The target is glutathione transferase.

Target sequence: MTNQAVHIVGMQFSTFVRSVQLCCEEKGIPYTVGAEVIGQSIKPGSSERFTLHPFGKIPVLVHEGRHLIETPSICRYLDAAFAGPALQPEEPWLRAQVDQWTAMLALYVDQAIVRSYLLEFVFPKGRDGTVRQELVDAATPELMRILALLEDQLAEGTYLVGDSFTIADAIAAPMLDYLSGLPAAENFFVELPRLVAYVGRLRKRPSAAKVLVAPTFG

Starting minibinder sequence: MRKFYAAGMEFILEVDGDELFVTAINLKTGKKKTKVFDKALADSEDYPEYVFWDFSGDEVFVNED

Predicted complex (target, then binder):
Amino acid sequence: MTNQAVHIVGMQFSTFVRSVQLCCEEKGIPYTVGAEVIGQSIKPGSSERFTLHPFGKIPVLVHEGRHLIETPSICRYLDAAFAGPALQPEEPWLRAQVDQWTAMLALYVDQAIVRSYLLEFVFPKGRDGTVRQELVDAATPELMRILALLEDQLAEGTYLVGDSFTIADAIAAPMLDYLSGLPAAENFFVELPRLVAYVGRLRKRPSAAKVLVAPTFG
Amino acid sequence: MRKFYAAGMEFILEVDGDELFVTAINLKTGKKKTKVFDKALADSEDYPEYVFWDFSGDEVFVNED
């Protein structure tokens, strides 16, 4: 009996849900994604979303009747609890750098790329379904600073920390994939050749071919 | 009245009392559905994502072939 089934509570197009999916795919962990937990659906638009997450957020990992929150913690658990290619280096300084980058990515980079920029295009709230261009324009200077930070880091290796795919890359990949596919952001990448090459490397991974696909809404 | 759009859907939000009424309209088929949420959701910065997810998988999303 294999009681190692992993369930990711969340929606397939969410960047952090995709980060957990990438970790599962990289390690060969079977998993499911959705609102269902052991025959019951969590209602995202209601207070039920707080039953597994004190802040009502996603993803939530469900494994063996237990649940775990925060994307970096979820990915560390999966790396430690399951066989397959390691997603964290063993050398303490490199491991600390992966930890540092996962924290920055989950907080500051997510804010700049996803919350302040991408979501304006995904859920347009302007009159008659238009993008709120003034908010997009206001968010662009910080977005560009964050992209330059990533570009500079990629001078140090082929991935964010060193030359191997780590949890840091799993967190970065979905947001950069969405951003690089957005026509409005196309010109931001002209002067960022390392970042462009990096996104290309991420997309060539078998895990990315399964996870970083166009969302299916209907 | 507030609204937002996503994936070919229009979502119209109206607060009445302690409730938030959200009507999802499929812009291709014209199908629509209204759901009731706690009005506190309207004050969340993430309300579009949670509303959208709650409606996702509903028949209102189905385009006819």

All structures and binding outcomes described here are computer predictions, not measurements.

Trial 1 changes the starting binder from F to W at position 4 and from W to F at position 53. F4, in strand 1, rests on target F123, while W53, in helix 2, lies against target G10, M11, A35, P44 and I58. The variant ranks far lower and cannot be placed reliably on the target. A smaller ring at 53 may underfill its site, or a larger one at 4 may not fit.

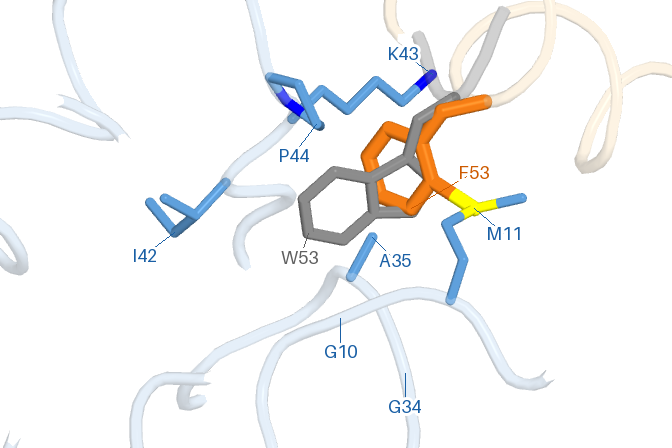
W to F at position 53 near target G10, M11, A35 and P44, with the old side chain gray, the new one orange and target residues blue. The close-ups each come from a single predicted structure, whose polar contacts are dashed; a bond that most other predictions lack is treated as absent in the text.

Trial 2 makes two mutations in helix 2, Y to W at position 47 and F to Y at position 52. Y47 only grazes target K125, whereas F52 sits among target F13, F123 and F217. The pair is predicted to be severely damaging, leaving the binding mode uncertain. A hydroxyl may be costly among three nonpolar rings, although the added bulk at 47 could also be responsible.

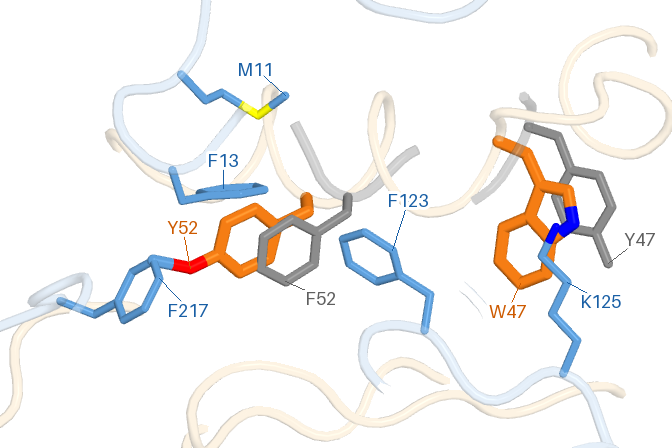
F to Y at position 52 and Y to W at position 47, with target F13, F123, K125 and F217.

Trial 3 combines F to Y at position 4 with E to M at position 49. Binder F4 contacts target F123, and E49, in helix 2, contacts target M11 and F123. This design ranks higher and becomes the baseline. Y4 keeps the same partner, while M49 lies against target F13, I58 and F123. Replacing a carboxylate with a flexible nonpolar chain plausibly suits this hydrophobic patch, though neither mutation is tested alone.

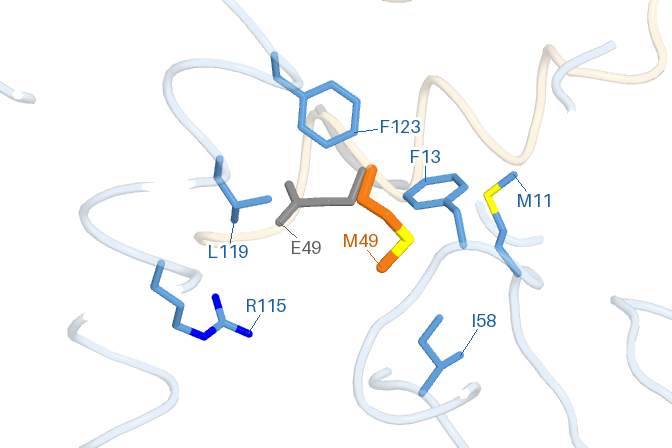
E to M at position 49, with target M11, F13, I58 and F123.

In trial 4, the mutations are Y to A at position 4 and F to W at position 37. Y4 leans on target F123, and F37, in strand 4, on target G45. The result is far inferior by the score, with no dependable bound structure. Alanine would give up the ring contact at 4, but the larger ring at 37 may contribute too.

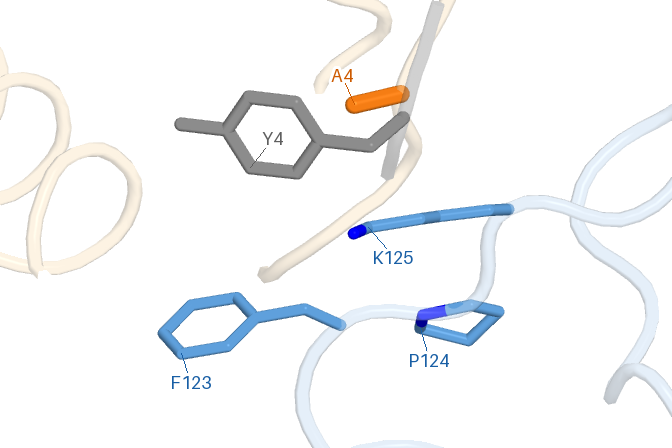
Y to A at position 4, overlaid on the earlier design's pose, with target F123, P124 and K125.

Trial 5 alters four binder loop residues: A to Q at position 7, S to D at position 44, E to P at position 59 and V to S at position 62. Only A7 has a consistent partner, target F217. The set is predicted to be advantageous and is carried into the baseline. Q7 stays on target F217, D44 forms salt bridges with target R49 and K57, and P59 and S62 make no lasting contact. An acid beside two basic residues is the most visible explanation, but its share is not isolated.

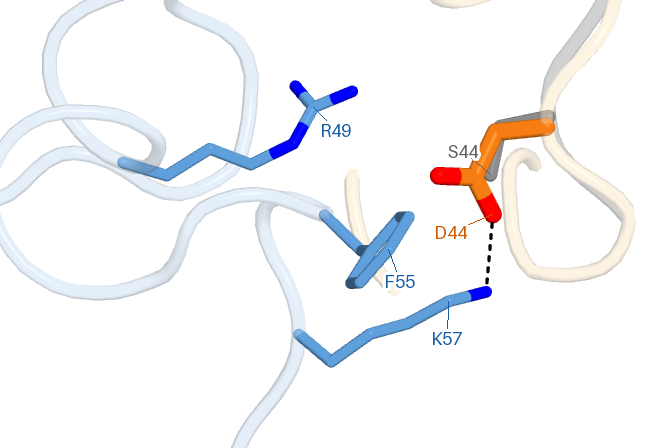
S to D at position 44, with target R49, F55 and K57.

Trial 6 introduces Q to D at position 7, L to E at position 41, D to E at position 54 and G to E at position 57. Binder Q7 contacts target F217, and L41, in helix 1, contacts target G45. D54, in helix 2, lies on target P44 and G45 and hydrogen-bonds to the latter's backbone, while binder G57 skims target G218. These mutations are expected to hurt greatly, and no convincing complex emerges. New charges at largely nonpolar contacts may be unfavorable, as may the loss of a flexible loop glycine.

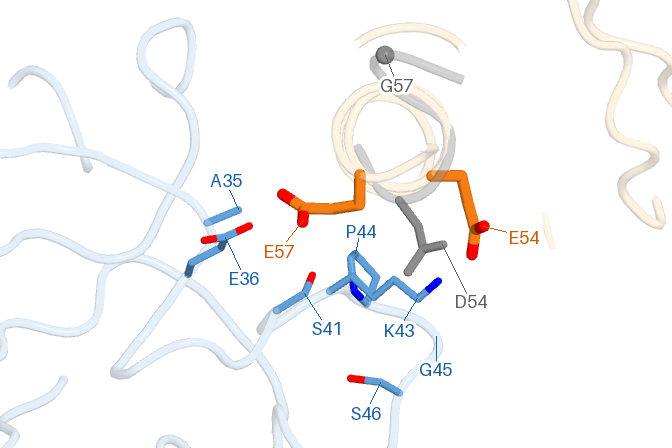
D to E at position 54 and G to E at position 57, with target A35, K43, P44 and G45.

Trial 7 stays within helix 2, with Y to L at position 47, P to I at position 48, M to F at position 49 and D to E at position 54. Y47 brushes target K125, P48 meets target F123, and M49 contacts target M11, F13, I58 and F123. D54 sits against target P44 and G45. The variant ranks far below the baseline, and its placement is unresolved. A rigid ring may not fit where methionine does, or losing proline may disturb the helix, but the causes cannot be separated.

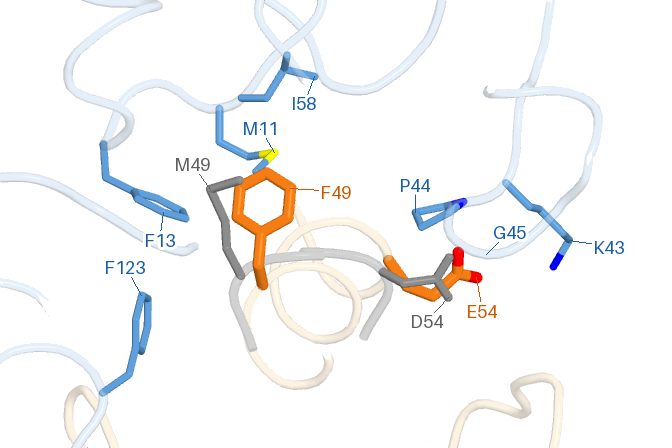
M to F at position 49 and D to E at position 54, with target M11, F13, P44, I58 and F123.

Trial 8 pairs D to E at position 38, in strand 4, with F to M at position 61, in a loop. Neither old residue holds a consistent target contact in the baseline. The design is superior by the score, and both mutations are kept. E38 hydrogen-bonds to the side chain and backbone of target S47, probably thanks to its extra methylene, while M61 lightly touches target F217. The salt bridge to target K57 also passes from binder D44 to E45, so the gain may have several sources.

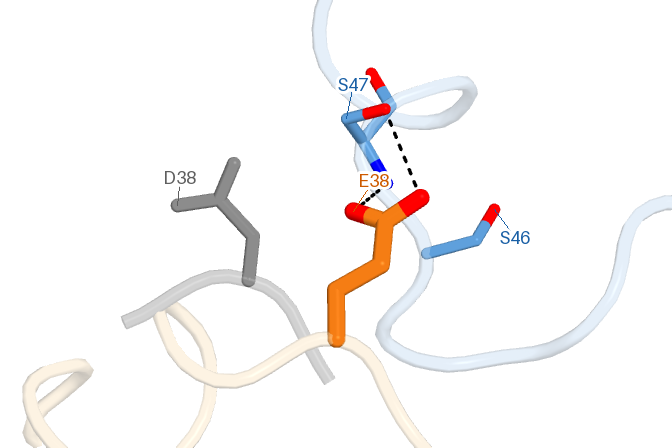
D to E at position 38, with target S46 and S47.

Trial 9 tests Y to A at position 5 and M to Q at position 61. Binder Y5, in strand 1, makes a backbone-to-backbone hydrogen bond with target P124 and covers target P124, D128 and G129; M61 grazes target F217. The variant ranks lower. A5 preserves the hydrogen bond but otherwise rests only on target G129, and Q61 remains peripheral. The lost ring coverage is a likely cause, although binder W53 also loses contact with target V9.

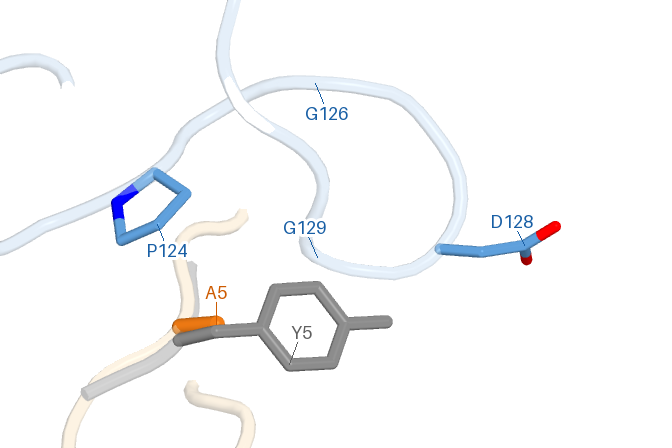
Y to A at position 5, with target P124, G126, D128 and G129.

Trial 10 makes Y to L at position 4, Q to N at position 7, D to A at position 46 and S to L at position 56. Y4 and Q7 contact target F123 and F217, respectively. In the binder's loops, D46 forms salt bridges with target K57 and R115, and S56 lies at the fringe of target M11 and F217. The combination is predicted to be highly damaging and yields no trustworthy pose. Removing a doubly paired acid and an aromatic contact could each matter.

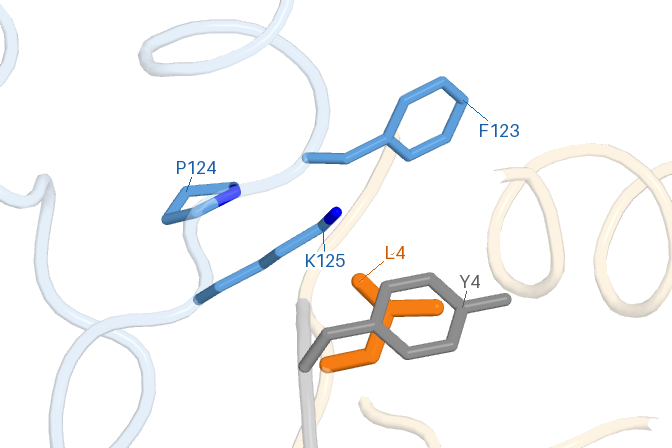
Y to L at position 4, with target F123, P124 and K125.

Trial 11 comprises Q to H at position 7, F to W at position 37, E to D at position 45 and Y to V at position 47. In the baseline, Q7 contacts target F217, F37 contacts target K43, E45 bridges to target K57 and R115, and Y47 skims target K125. The design is much inferior by the score. H7 adds contact with target F123 and a hydrogen bond to the backbone of target V122, W37 shifts to target G45, and V47 has no regular partner. The shorter D45 loses both salt bridges. Binder E38 takes over target R49 from D44 but gives up its bond to the target S47 side chain, and Y5 loses its backbone bond. These losses apparently outweigh the new contacts.

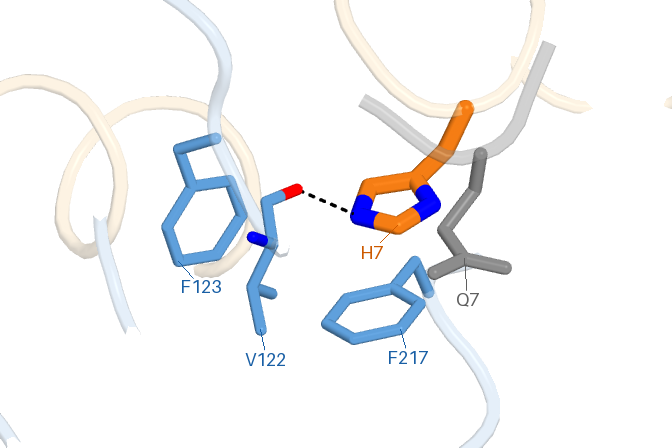
Q to H at position 7, with target V122, F123 and F217.

Trial 12 changes strand 1, with K to L at position 3 and Y to F at position 4. K3 has marginal contact with target K125, and Y4 rests on target F123. The pair is predicted to be tolerated, ranking about level with the baseline, and is not adopted. Both new residues keep the old contacts. The hydroxyl at 4 therefore seems dispensable, which indirectly points to M49 as the useful mutation in trial 3.

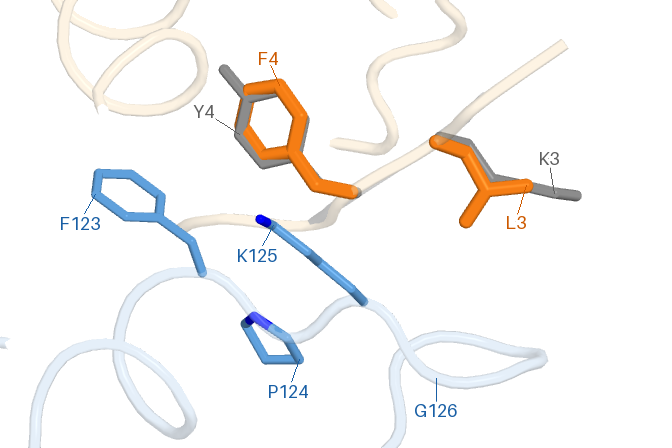
Y to F at position 4 and K to L at position 3, with target F123, P124 and K125.

Trial 13 joins W to I at position 53 with G to M at position 57. Binder W53 spans target V9, G10, M11, A35, P44 and I58, and binder G57 makes a backbone-to-backbone hydrogen bond with target F217. The variant ranks much lower. I53 reaches only target M11, F13 and P44, M57 loses the hydrogen bond, and binder F52 separates from target F13. Isoleucine probably cannot replace the broad indole surface, though the loop mutation may share the cost.

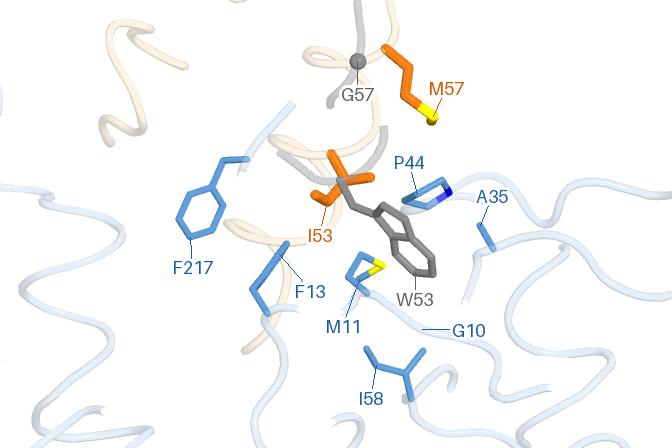
W to I at position 53 and G to M at position 57, with target G10, M11, F13, P44 and F217.

Trial 14 applies F to Y at position 37, E to M at position 45, F to Y at position 52 and W to V at position 53. F37 touches target K43, and E45 pairs with target K57 and R115. F52 nestles among target M11, F13, F123 and F217, beside the extensive contacts of W53. The set is expected to hurt severely, and the binder has no well-defined position. Lost charge pairing, a buried hydroxyl and an underfilled site are all plausible reasons.

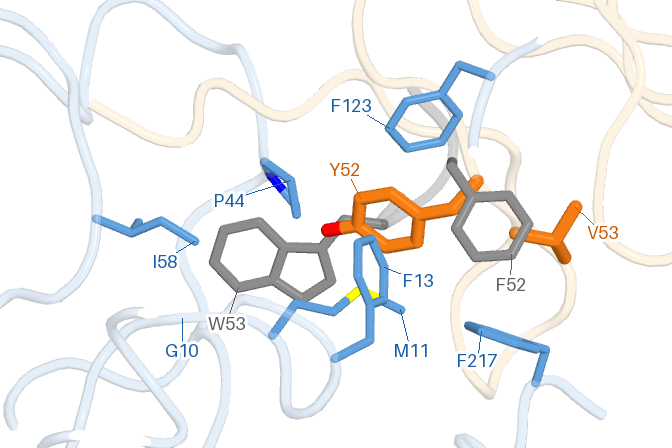
W to V at position 53 and F to Y at position 52, overlaid on the earlier design's pose, with target M11, F13, P44, F123 and F217.

Trial 15 makes Y to V at position 5 and G to Y at position 57. Binder Y5 covers the target loop at P124, D128 and G129, and the backbones of Y5 and G57 bond to target P124 and F217, respectively. The result is inferior by the score. V5 retains only target G129, Y57 just reaches target G34 and A35, and both hydrogen bonds disappear. As in trial 9, a smaller residue at 5 covers less of the loop, and glycine may allow a backbone shape at 57 that larger residues resist.

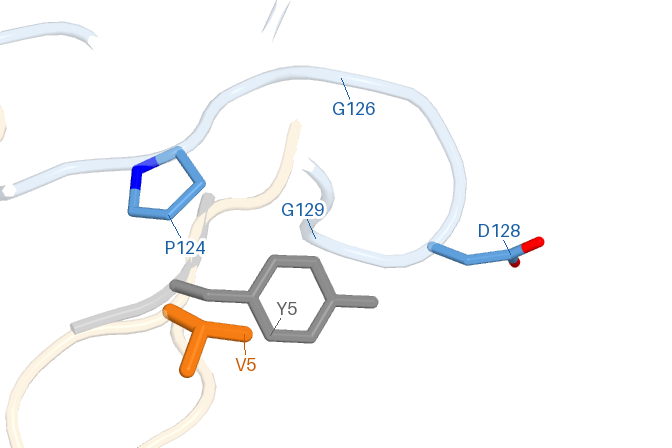
Y to V at position 5, with target P124, G126, D128 and G129.

Trial 16 replaces two binder acids, with E to Q at position 38 and D to T at position 54. E38 hydrogen-bonds to target S47, while D54 now forms a salt bridge with target K43 and rests on target P44. The mutations are predicted to be strongly damaging. Q38 keeps the bond to the backbone of target S47 but not to its side chain, and T54 only brushes target P44 and G45. Losing two negative charges near a basic surface may explain the drop, despite a regained salt bridge between binder D44 and target K57.

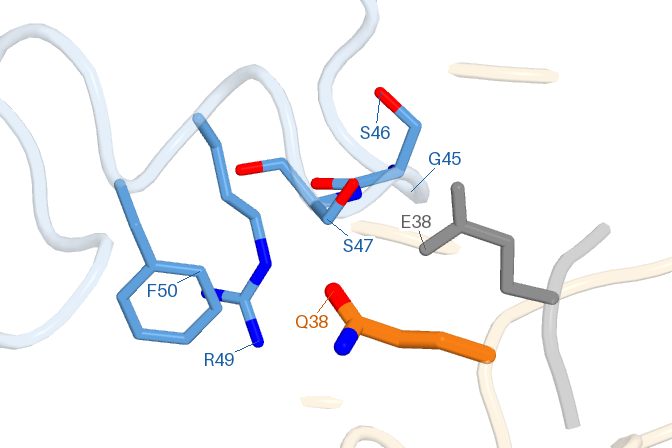
E to Q at position 38, with target G45, S46, S47 and R49.

Trial 17 combines Y to A at position 5, Q to V at position 7, F to V at position 37 and Y to E at position 50. Y5 lies along the target loop at P124, Q7 contacts target F217, and F37 contacts target K43. Y50, in helix 2, rests on target P44, G45 and R49 and hydrogen-bonds to the backbone of target G56. The variant ranks far lower, without a credible bound arrangement. Removing three aromatic rings probably strips away too much contact surface.

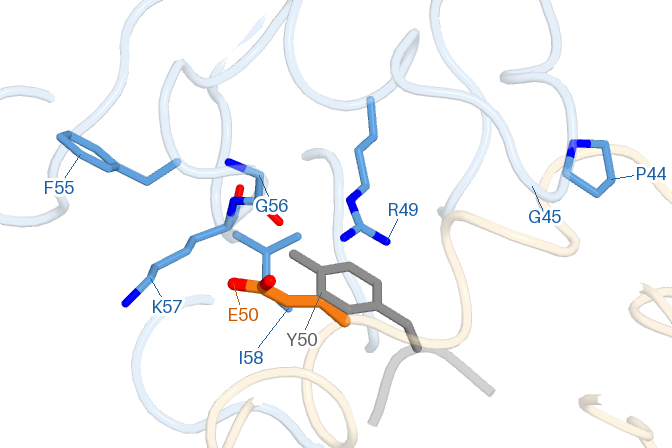
Y to E at position 50, with target P44, G45, R49 and G56.

The best design is the baseline from trial 8, which also carries the mutations of trials 3 and 5. It ranks far higher than the starting binder, and its interface is predicted with confidence.

Final sequence: MRKYYAQGMEFILEVDGDELFVTAINLKTGKKKTKVFEKALADDEDYPMYVFWDFSGDPVMSNED

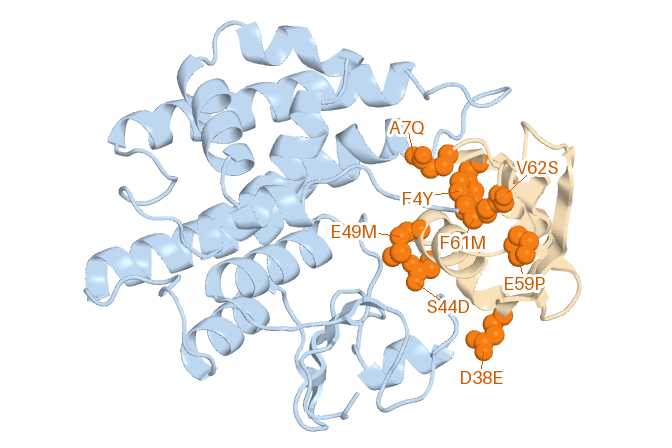
The final complex, with the target pale blue, the binder pale orange and side chains that differ from the start shown as orange spheres.

The predictions favor a hydrophobic face on binder helix 2, although individual preferences are inferred from combined mutations. P48, M49 and F52 gather around target F123, with a flexible nonpolar chain at 49 and a plain phenyl ring at 52. W53 supplies a broad surface against target V9 to M11, A35, P44 and I58, and Y50 adds a ring and a hydrogen bond. In strand 1, either F or Y suits binder position 4, and Y at position 5 covers the target loop at P124.

Around this core, the predictions favor acids of suitable reach: binder D44, E45 and D46 for target R49, K57 and R115, binder D54 for target K43, and binder E38 for target S47. Glycine at binder position 57 accommodates a backbone bond to target F217. The predictions argue against shrinking the interface aromatics, adding polarity to the hydrophobic patch, removing the paired acids or putting bulky residues at binder position 57.